The target was YedF, a bacterial sulfurtransferase-like protein of selenium metabolism, and the binder was a nanobody. Every structure and binding outcome here is an in silico prediction, not a measurement.

Target sequence, possibly a single domain: MRVVVVNSESMGRGDEELGKLLIPKFLNTLCKCETKPDVILFYNSGVKLLTQAGAIQEALKTLEEAGVELIACGTCVSYFGLQDRILVGRVSSMDEIVATMMKADSVVTI

Starting nanobody: QVQLVESGGGLVQPGGSLRLSCAASGSLRFFAVYGWYRQAPGKQRELVAHISGDGVTNYADSVKGRFTISRDNAKNTVYLQMNSLKPEDTAVYYCNEERPGSYGPYGSGSYVKESWGQGTQVTVSS

The predicted pose of the binder on its target:
């Protein structure tokens, strides 16, 4: 099982505005890959991406339709007050997130 | 939503074999359970077999030892190998995908999302 972790609404550490620009570029590139992850895990401010209309929503829907599971941290969704704003993917517990990481053959954090 | 298309049904004599195929329109999901169900005329649809992303299988008692479910992730296909067929196996066979939904206060109200194929007829007759 291949896992991608998105733990922020900005890709990488450094310039925040550049990191926010890199997110849709990463997702769109991933949509075109023949090899896709089995699951993308979202926690911390990364869960905010599941509320974004437009290009991010379209890329994530494309990944979900291609068989990629999208899992958001429920604690994080609650902390940011996003319960009614999730447009794609599903909300689950830290228990499932940790279990998924521990079952993985590879974990890539962006 | 995934589309599931069954094939491989037909007419076969008792004791014969068939292999059913269920082609998915996209990649098979690791977090989904794929299954075969059947419905004979005048009867309720019943479970035949399930397979998880981890490869864990379950079978109805009536088919254990005769039927084998498998999945080929490279071909996006789920198979049902049916051996030692009996007249009581005559039914329409349906492929199914069950997916997890959200749960708790964050969910939309469904914990399982299902997709069904259109079915393929299996007739076991002398």
């Amino acid at each position: 099982m291949r896992v991608v972790v998105v733990n922020s609404e900005s890709m990488g550490r450094g310039d925040e505005e550049l990191g926010k620009l890199l997110i849709p570029k990463f997702l769109n590139t991933l949509c075109k890959c023949e090899t896709k992850p089995d699951v993308i895990l979202f926690y911390n401010s990364g869960v905010k991406l599941l509320t974004q209309a437009g290009a991010i929503q379209e890329a994530l829907k494309t990944l979900e339709e291609a068989g990629v599971e999208l899992i958001a941290c429920g604690t994080c969704v609650s902390y940011f007050g996003l319960q009614d704003r999730i447009l794609v993917g599903r909300v689950s517990s830290m228990d499932e997130i940790v279990a998924t990481m521990m079952k993985a053959d590879s974990v890539v954090t962006i | 939503q995934v589309q599931l298309v069954e094939s491989g049904g037909g007419l076969v004599q008792p004791g014969g074999s068939l292999r059913l195929s269920c082609a998915a329109s996209g990649s098979l999901r690791f977090f989904a359970v794929y299954g075969w169900y059947r419905q004979a005329p005048g009867k309720q649809r019943e479970l035949v077999a399930h397979i998880s992303g981890d490869g864990v299988t379950n079978y109805a008692d009536s088919v254990k030892g005769r039927f084998t479910i498998s999945r080929d992730n490279a071909k996006n296909t789920v198979y049902l190998q049916m051996n030692s067929l009996k007249p009581e196996d005559t039914a329409v066979y349906y492929c199914n995908e069950e997916r997890p939904g959200s749960y708790g206060p964050y969910g939309s109200g469904s914990y399982v999302k299902e997709s069904w194929g259109q079915g393929t007829q299996v007739t076991v007759s002398s």

Numbering is sequential along each chain, with no antibody scheme applied. The site spanned helices, strands and loops. The binder's CDR1 lay against target M1, D38, V39 and the stretch from E64 to I71. CDR2 reached target K103, and CDR3 covered target G74 and R90 to S93. Each step changed the parent, meaning the best design up to that point.

## Step 1: position 29

For R to Y at position 29, predicted binding was far lower. Binder R29, in CDR1, had hydrogen-bonded to the backbone of target E64 and rested on G67. The variant could not be placed reliably. A long, positive side chain probably suited this acidic neighbourhood better than a neutral ring.

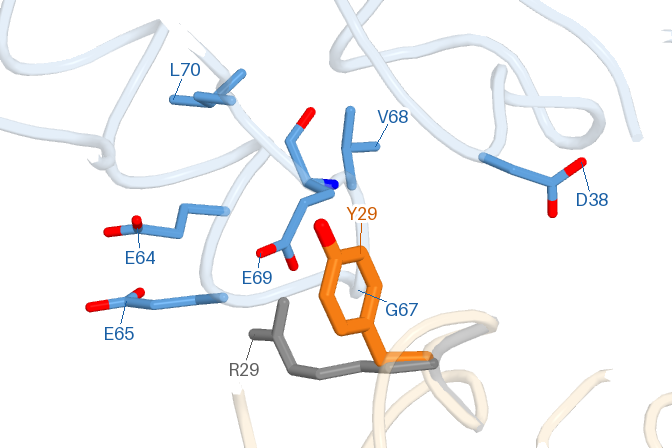
R to Y at position 29, overlaid on the parent's pose near target E64, G67 and E69, with the old side chain gray, the new one orange and the target blue. Here and below, any dashes link polar atoms that lie close in one sampled model; the text goes by what most predictions agree on, which may be fewer bonds.

## Step 2: positions 29, 99 and 102

Computationally, the binder carrying R to N at position 29, R to K at 99 and S to G at 102 bound much less favorably than the parent. Its pose was uncertain. Position 29 again lost its charge, and glycine removed the CDR3 hydroxyl that had bonded to target V91's backbone. Either could have mattered, whereas binder R99 had only grazed target E64.

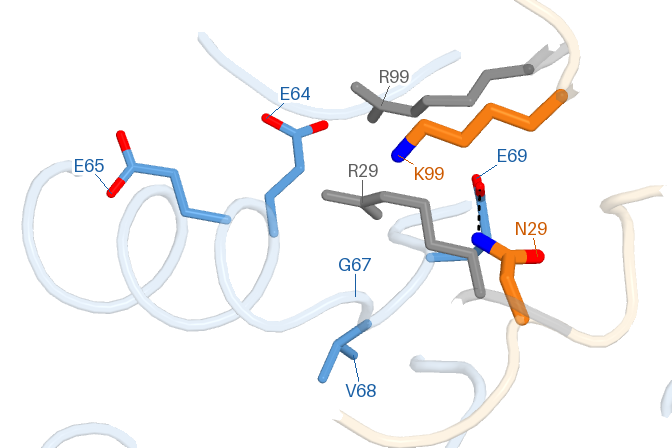
R to N at position 29 and R to K at 99, with target E64, G67 and E69.

## Step 3: positions 31, 100 and 101

If tested, F to Y at position 31 with P to R at 100 and G to N at 101 should come out far behind the parent. No dependable pose emerged. Binder F31 had packed against target M1, V39, E69 and I71, while P100 and, faintly, G101 touched target R90. Arginine beside R90 may have been repelled, but the changes were not separated.

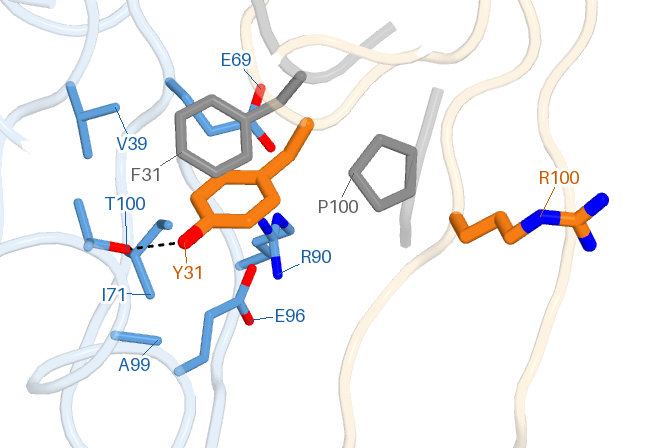
F to Y at position 31 and P to R at 100, with target V39, E69, I71 and R90.

## Step 4: positions 31, 99 and 103

Predicted binding by the variant with F to N at position 31, R to Y at 99 and Y to P at 103 trailed the parent's badly. The complex was not modelled convincingly. The changes removed binder F31's packing ring and the Y103 ring that had lain on target S92 and S93. Proline may also have distorted CDR3.

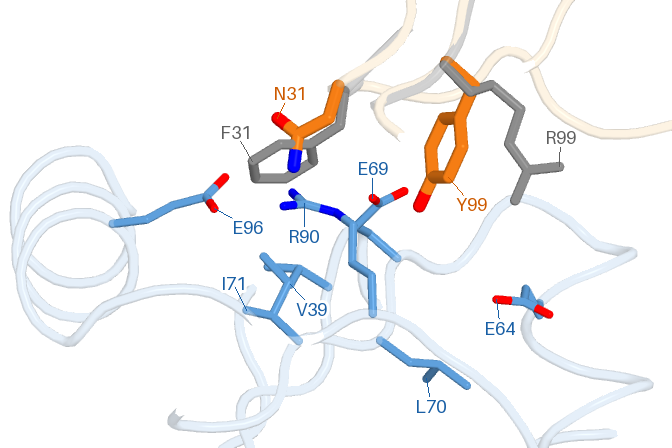
F to N at position 31 and R to Y at 99, overlaid on the parent's pose near target E64, E69 and I71.

## Step 5: position 31

For F to H at position 31, predicted binding was higher. Binder H31 gave up phenylalanine's packing on target M1, V39 and I71. It instead hydrogen-bonded to target E69 and T100, packed against both and E96, and bonded to E69 through its backbone too. A compact polar ring apparently suited these polar neighbours.

Nearby, binder F30 left target D38 and gained a backbone bond to E69, R29 also met E69, and S27 now bonded to target A66 through its backbone instead of its side chain. This variant became the parent.

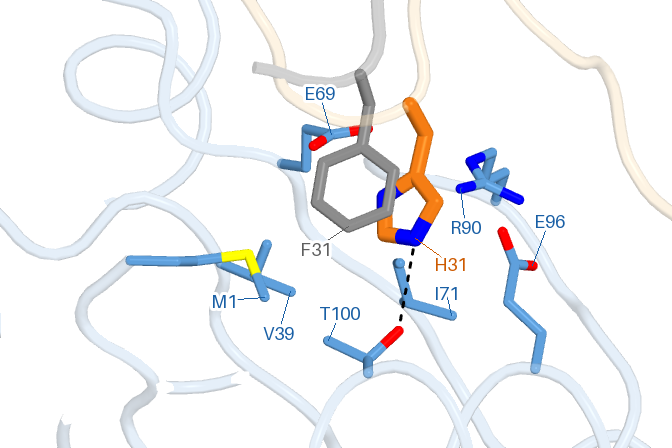
F to H at position 31, with target E69, E96 and T100.

## Step 6: positions 29, 100 and 106

Computationally, R to Y at position 29 with P to R at 100 and Y to L at 106 compared very unfavorably with the parent. No reliable placement was found. Binder Y106 had hydrogen-bonded to target S78 and the G74 backbone, and packed on G74, V77, Q83 and V91. Leucine could not keep those bonds, though tyrosine at 29 had already been enough for a large predicted loss.

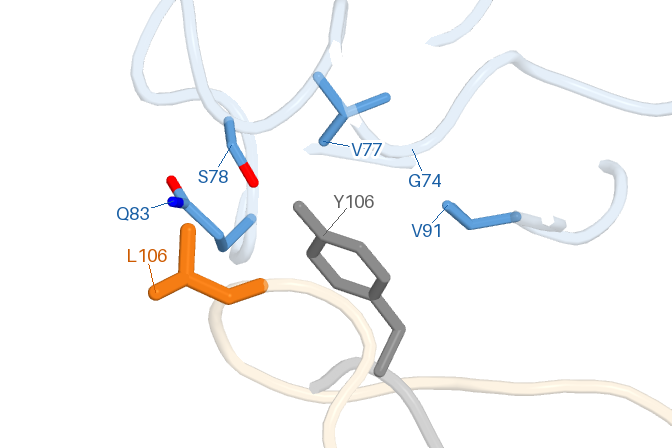
Y to L at position 106, overlaid on the parent's pose near target G74, S78 and V91.

## Step 7: position 27

If S to P at position 27 is tested, it should fall far behind the parent. Binder S27 had shared a backbone-to-backbone hydrogen bond with target A66, and the variant had no trustworthy pose. Proline lacks an amide hydrogen and restricts the chain, so it may have broken that bond or bent CDR1.

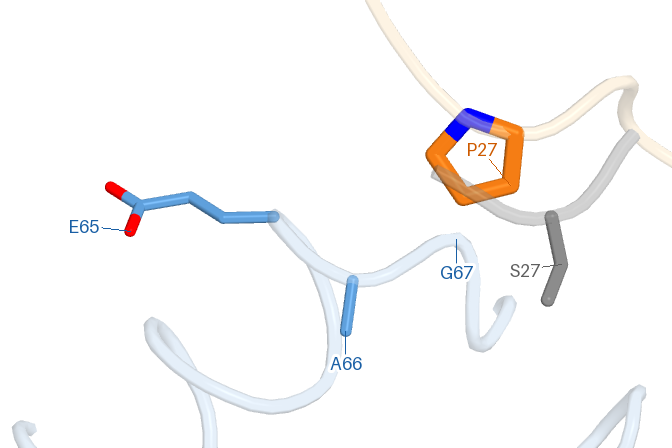
S to P at position 27, with target E65, A66 and G67.

## Step 8: positions 30, 31 and 106

Modelled binding with F to I at position 30, H to S at 31 and Y to K at 106 trailed the parent's by a wide margin. The pose was unresolved. Three binder rings went at once: F30 on target M1 and K103, H31 between E69 and T100, and Y106 near G74. Their individual shares of the loss were unknown.

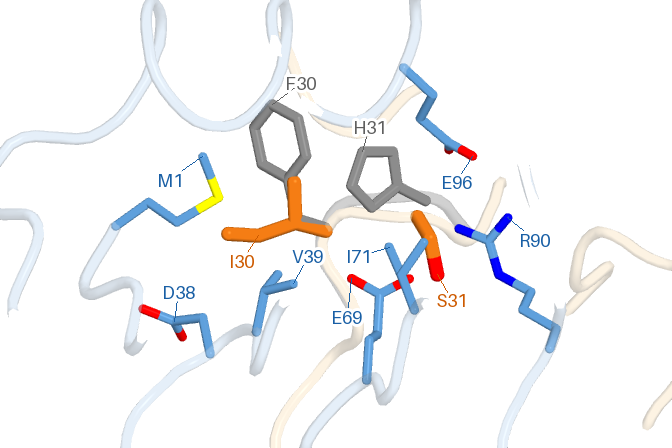
H to S at position 31 and F to I at 30, overlaid on the parent's pose near target M1, E69 and E96.

## Step 9: positions 26, 27 and 30

For G to A at position 26, S to R at 27 and F to Y at 30, predicted binding was higher. Binder A26 packed on target A66, which glycine had only brushed. R27 kept the backbone bond to A66 and added a salt bridge with target D38, a hydrogen bond to the K36 backbone, and packing on A66 and G67. Y30 retained the contacts with target M1 and E69.

The charge pairing was a plausible source of the gain, although no variant isolated it. All three changes were carried forward.

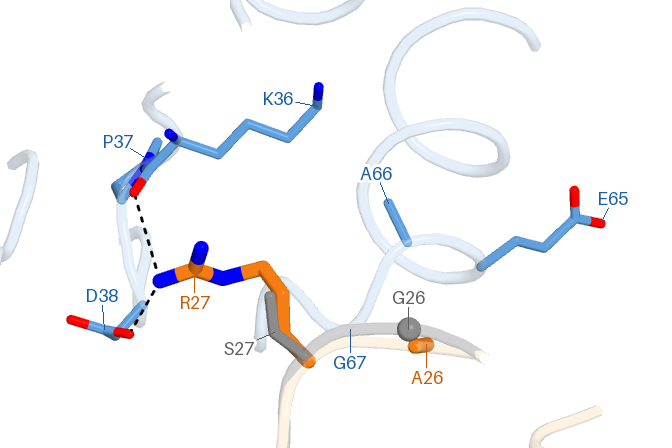
S to R at position 27 and G to A at 26, with target K36, D38 and A66.

## Step 10: positions 30, 31, 102 and 103

Computationally, the binder carrying Y to R at position 30, H to I at 31, S to F at 102 and Y to M at 103 bound far less favorably than the parent. It could not be positioned with confidence. Binder Y30's ring on target M1 was gone, as was Y103's on S92 and S93. Isoleucine and phenylalanine also could not reproduce the side-chain bonds from H31 to target E69 and T100, or from S102 to V91.

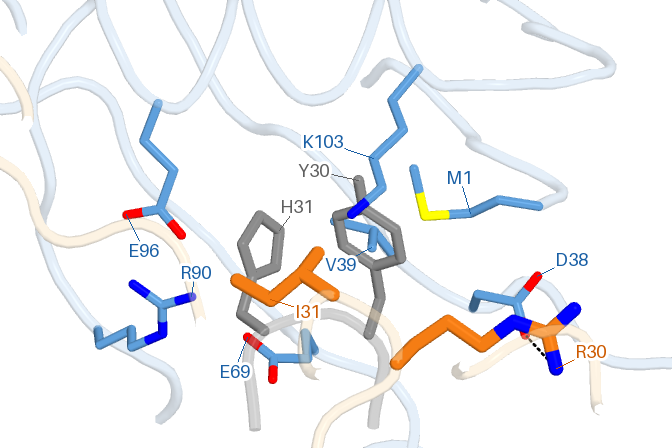
H to I at position 31 and Y to R at 30, with target M1, E69 and E96.

## Step 11: position 58

If N to K at position 58 is tested, it should come out level with the parent. Neither side chain at this CDR2 position touched the target consistently, which fitted the neutral result. Binder Y106 picked up packing on target S78, but the change was not kept.

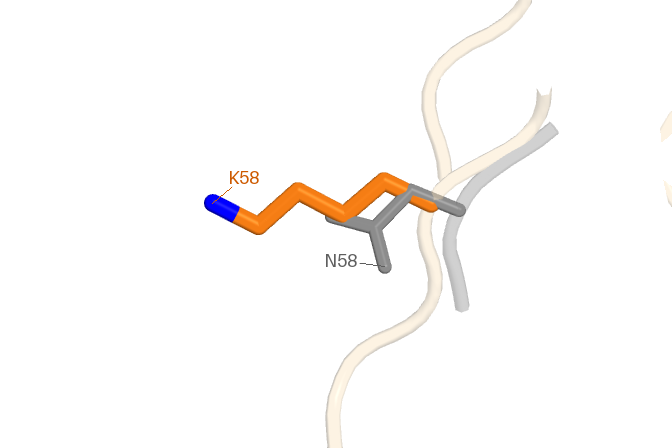
N to K at position 58, with no target residue close enough to draw.

## Step 12: positions 29, 30 and 54

Predicted binding with R to T at position 29, Y to H at 30 and D to T at 54 fell far short of the parent's. No credible pose was obtained. Binder R29 had contacted target E64 and E69, and Y30 had covered M1, while D54 only skimmed target K103. A neutral residue at 29 was again a suspect.

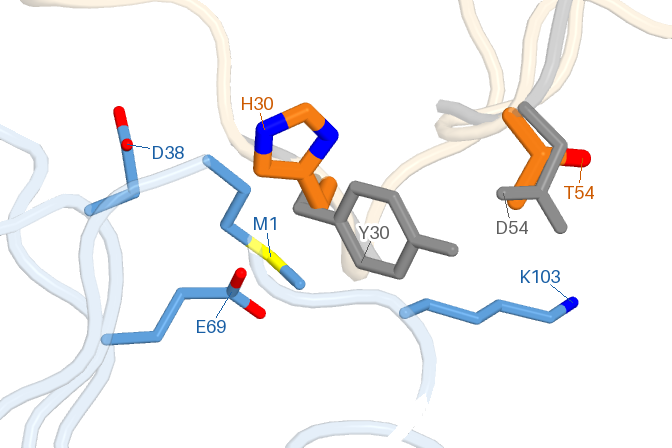
Y to H at position 30 and D to T at 54, overlaid on the parent's pose near target M1, E69 and K103.

## Step 13: positions 29, 52, 103 and 110

For R to K at position 29, S to D at 52, Y to K at 103 and S to P at 110, predicted binding was higher. Binder K29 stayed on target E69 but lost the bond to E64, suggesting that charge and reach mattered more than that bond. Binder K103 kept the backbone pairing with target V91 but left S92 and S93. Positions 52 and 110 had no lasting contact before or after.

The contacts did not explain the gain. All four changes passed into the new parent.

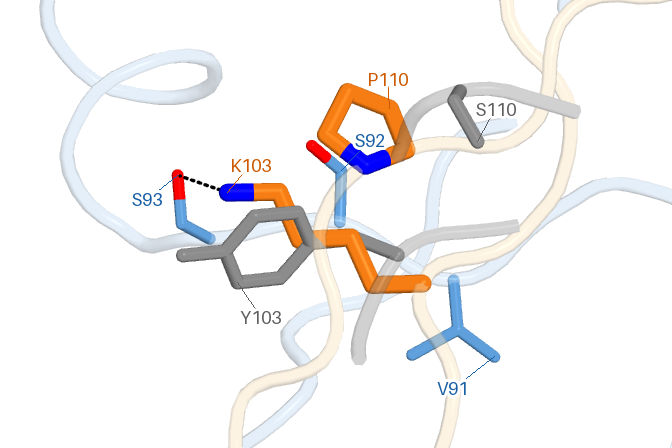
Y to K at position 103 and S to P at 110, with target V91, S92 and S93.

## Step 14: positions 26, 30 and 103

Computationally, A to I at position 26 with Y to V at 30 and K to R at 103 compared very poorly with the parent. Binder I26 extended its packing from target A66 to G67, but R27 lost its backbone bond to A66. V30 held target M1 and E69 while trading target K103 for D38. Binder R103 still paired with target V91. The branched side chains may have shifted CDR1.

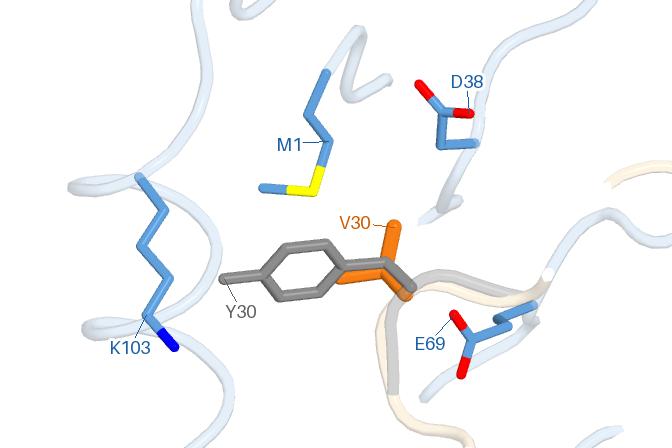
Y to V at position 30, with target M1, D38, E69 and K103.

## Step 15: positions 26, 27, 29 and 103

If tested, A to G at position 26, R to S at 27, K to R at 29 and K to Y at 103 should together come out behind the parent. These reversions cost the salt bridge with target D38 and most packing on A66. Binder R29 regained its bond to target E64, Y103 returned to S92, and H31 added a bond to E96, apparently without making up the loss.

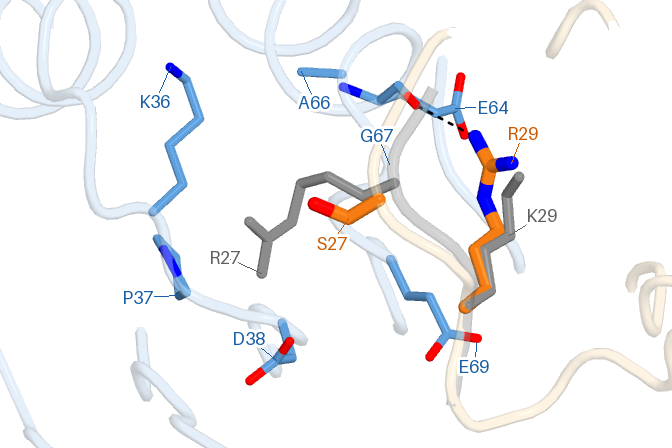
R to S at position 27 and K to R at 29, with target D38, E64 and A66.

## Step 16: positions 112, 113 and 114

Predicted binding with V to T at position 112, K to Y at 113 and E to D at 114 surpassed the parent's. None of these CDR3 positions made a persistent target contact before or after, so any effect was probably indirect, perhaps through loop shape. The changes were kept.

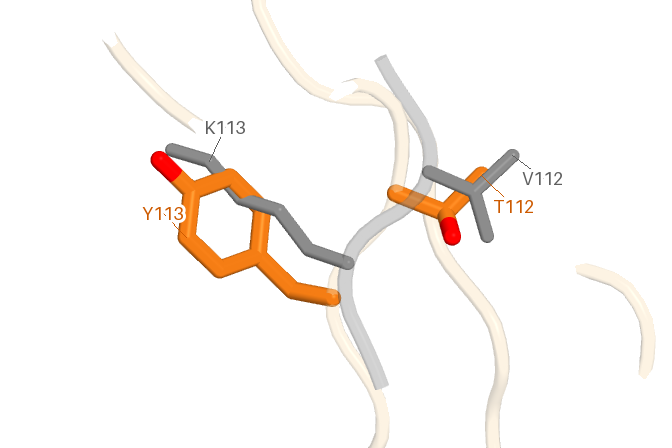
V to T at position 112 and K to Y at 113, with no target residue close enough to draw.

## Final design and target preferences

The step 16 design was the best overall, with a confidently modelled interface and far better predicted binding than the start.

Final nanobody: QVQLVESGGGLVQPGGSLRLSCAASARLKYHAVYGWYRQAPGKQRELVAHIDGDGVTNYADSVKGRFTISRDNAKNTVYLQMNSLKPEDTAVYYCNEERPGSKGPYGSGPYTYDSWGQGTQVTVSS

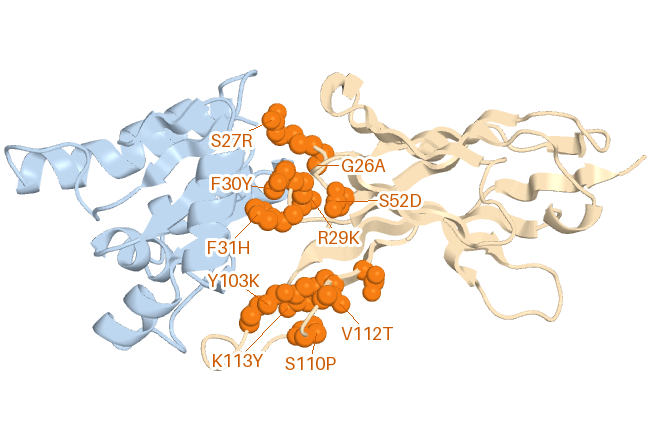
The final complex, with the target pale blue, the binder pale orange and side chains that differ from the start as orange spheres.

In CDR1, the predictions favored histidine at binder position 31, bonding to target E69 and T100, the only gain traced to a single change. They also favored a small alanine at 26 against target A66, arginine at 27 for D38, lysine or arginine at 29 beside E69, and tyrosine or phenylalanine at 30 over M1.

Elsewhere, the best model kept binder D54 paired with target K103, P100 on R90, S102 bonded to V91, and Y106 on G74 and V91, though none was changed alone. Binder position 103 held V91 through its backbone and accepted tyrosine or lysine.

The predictions argued most directly against proline at 27 and tyrosine at 29. Other neutral residues at 29, branched residues at 26 or 30, and arginine at 100 appeared only in poorly ranked combinations, so the case for avoiding them was less certain.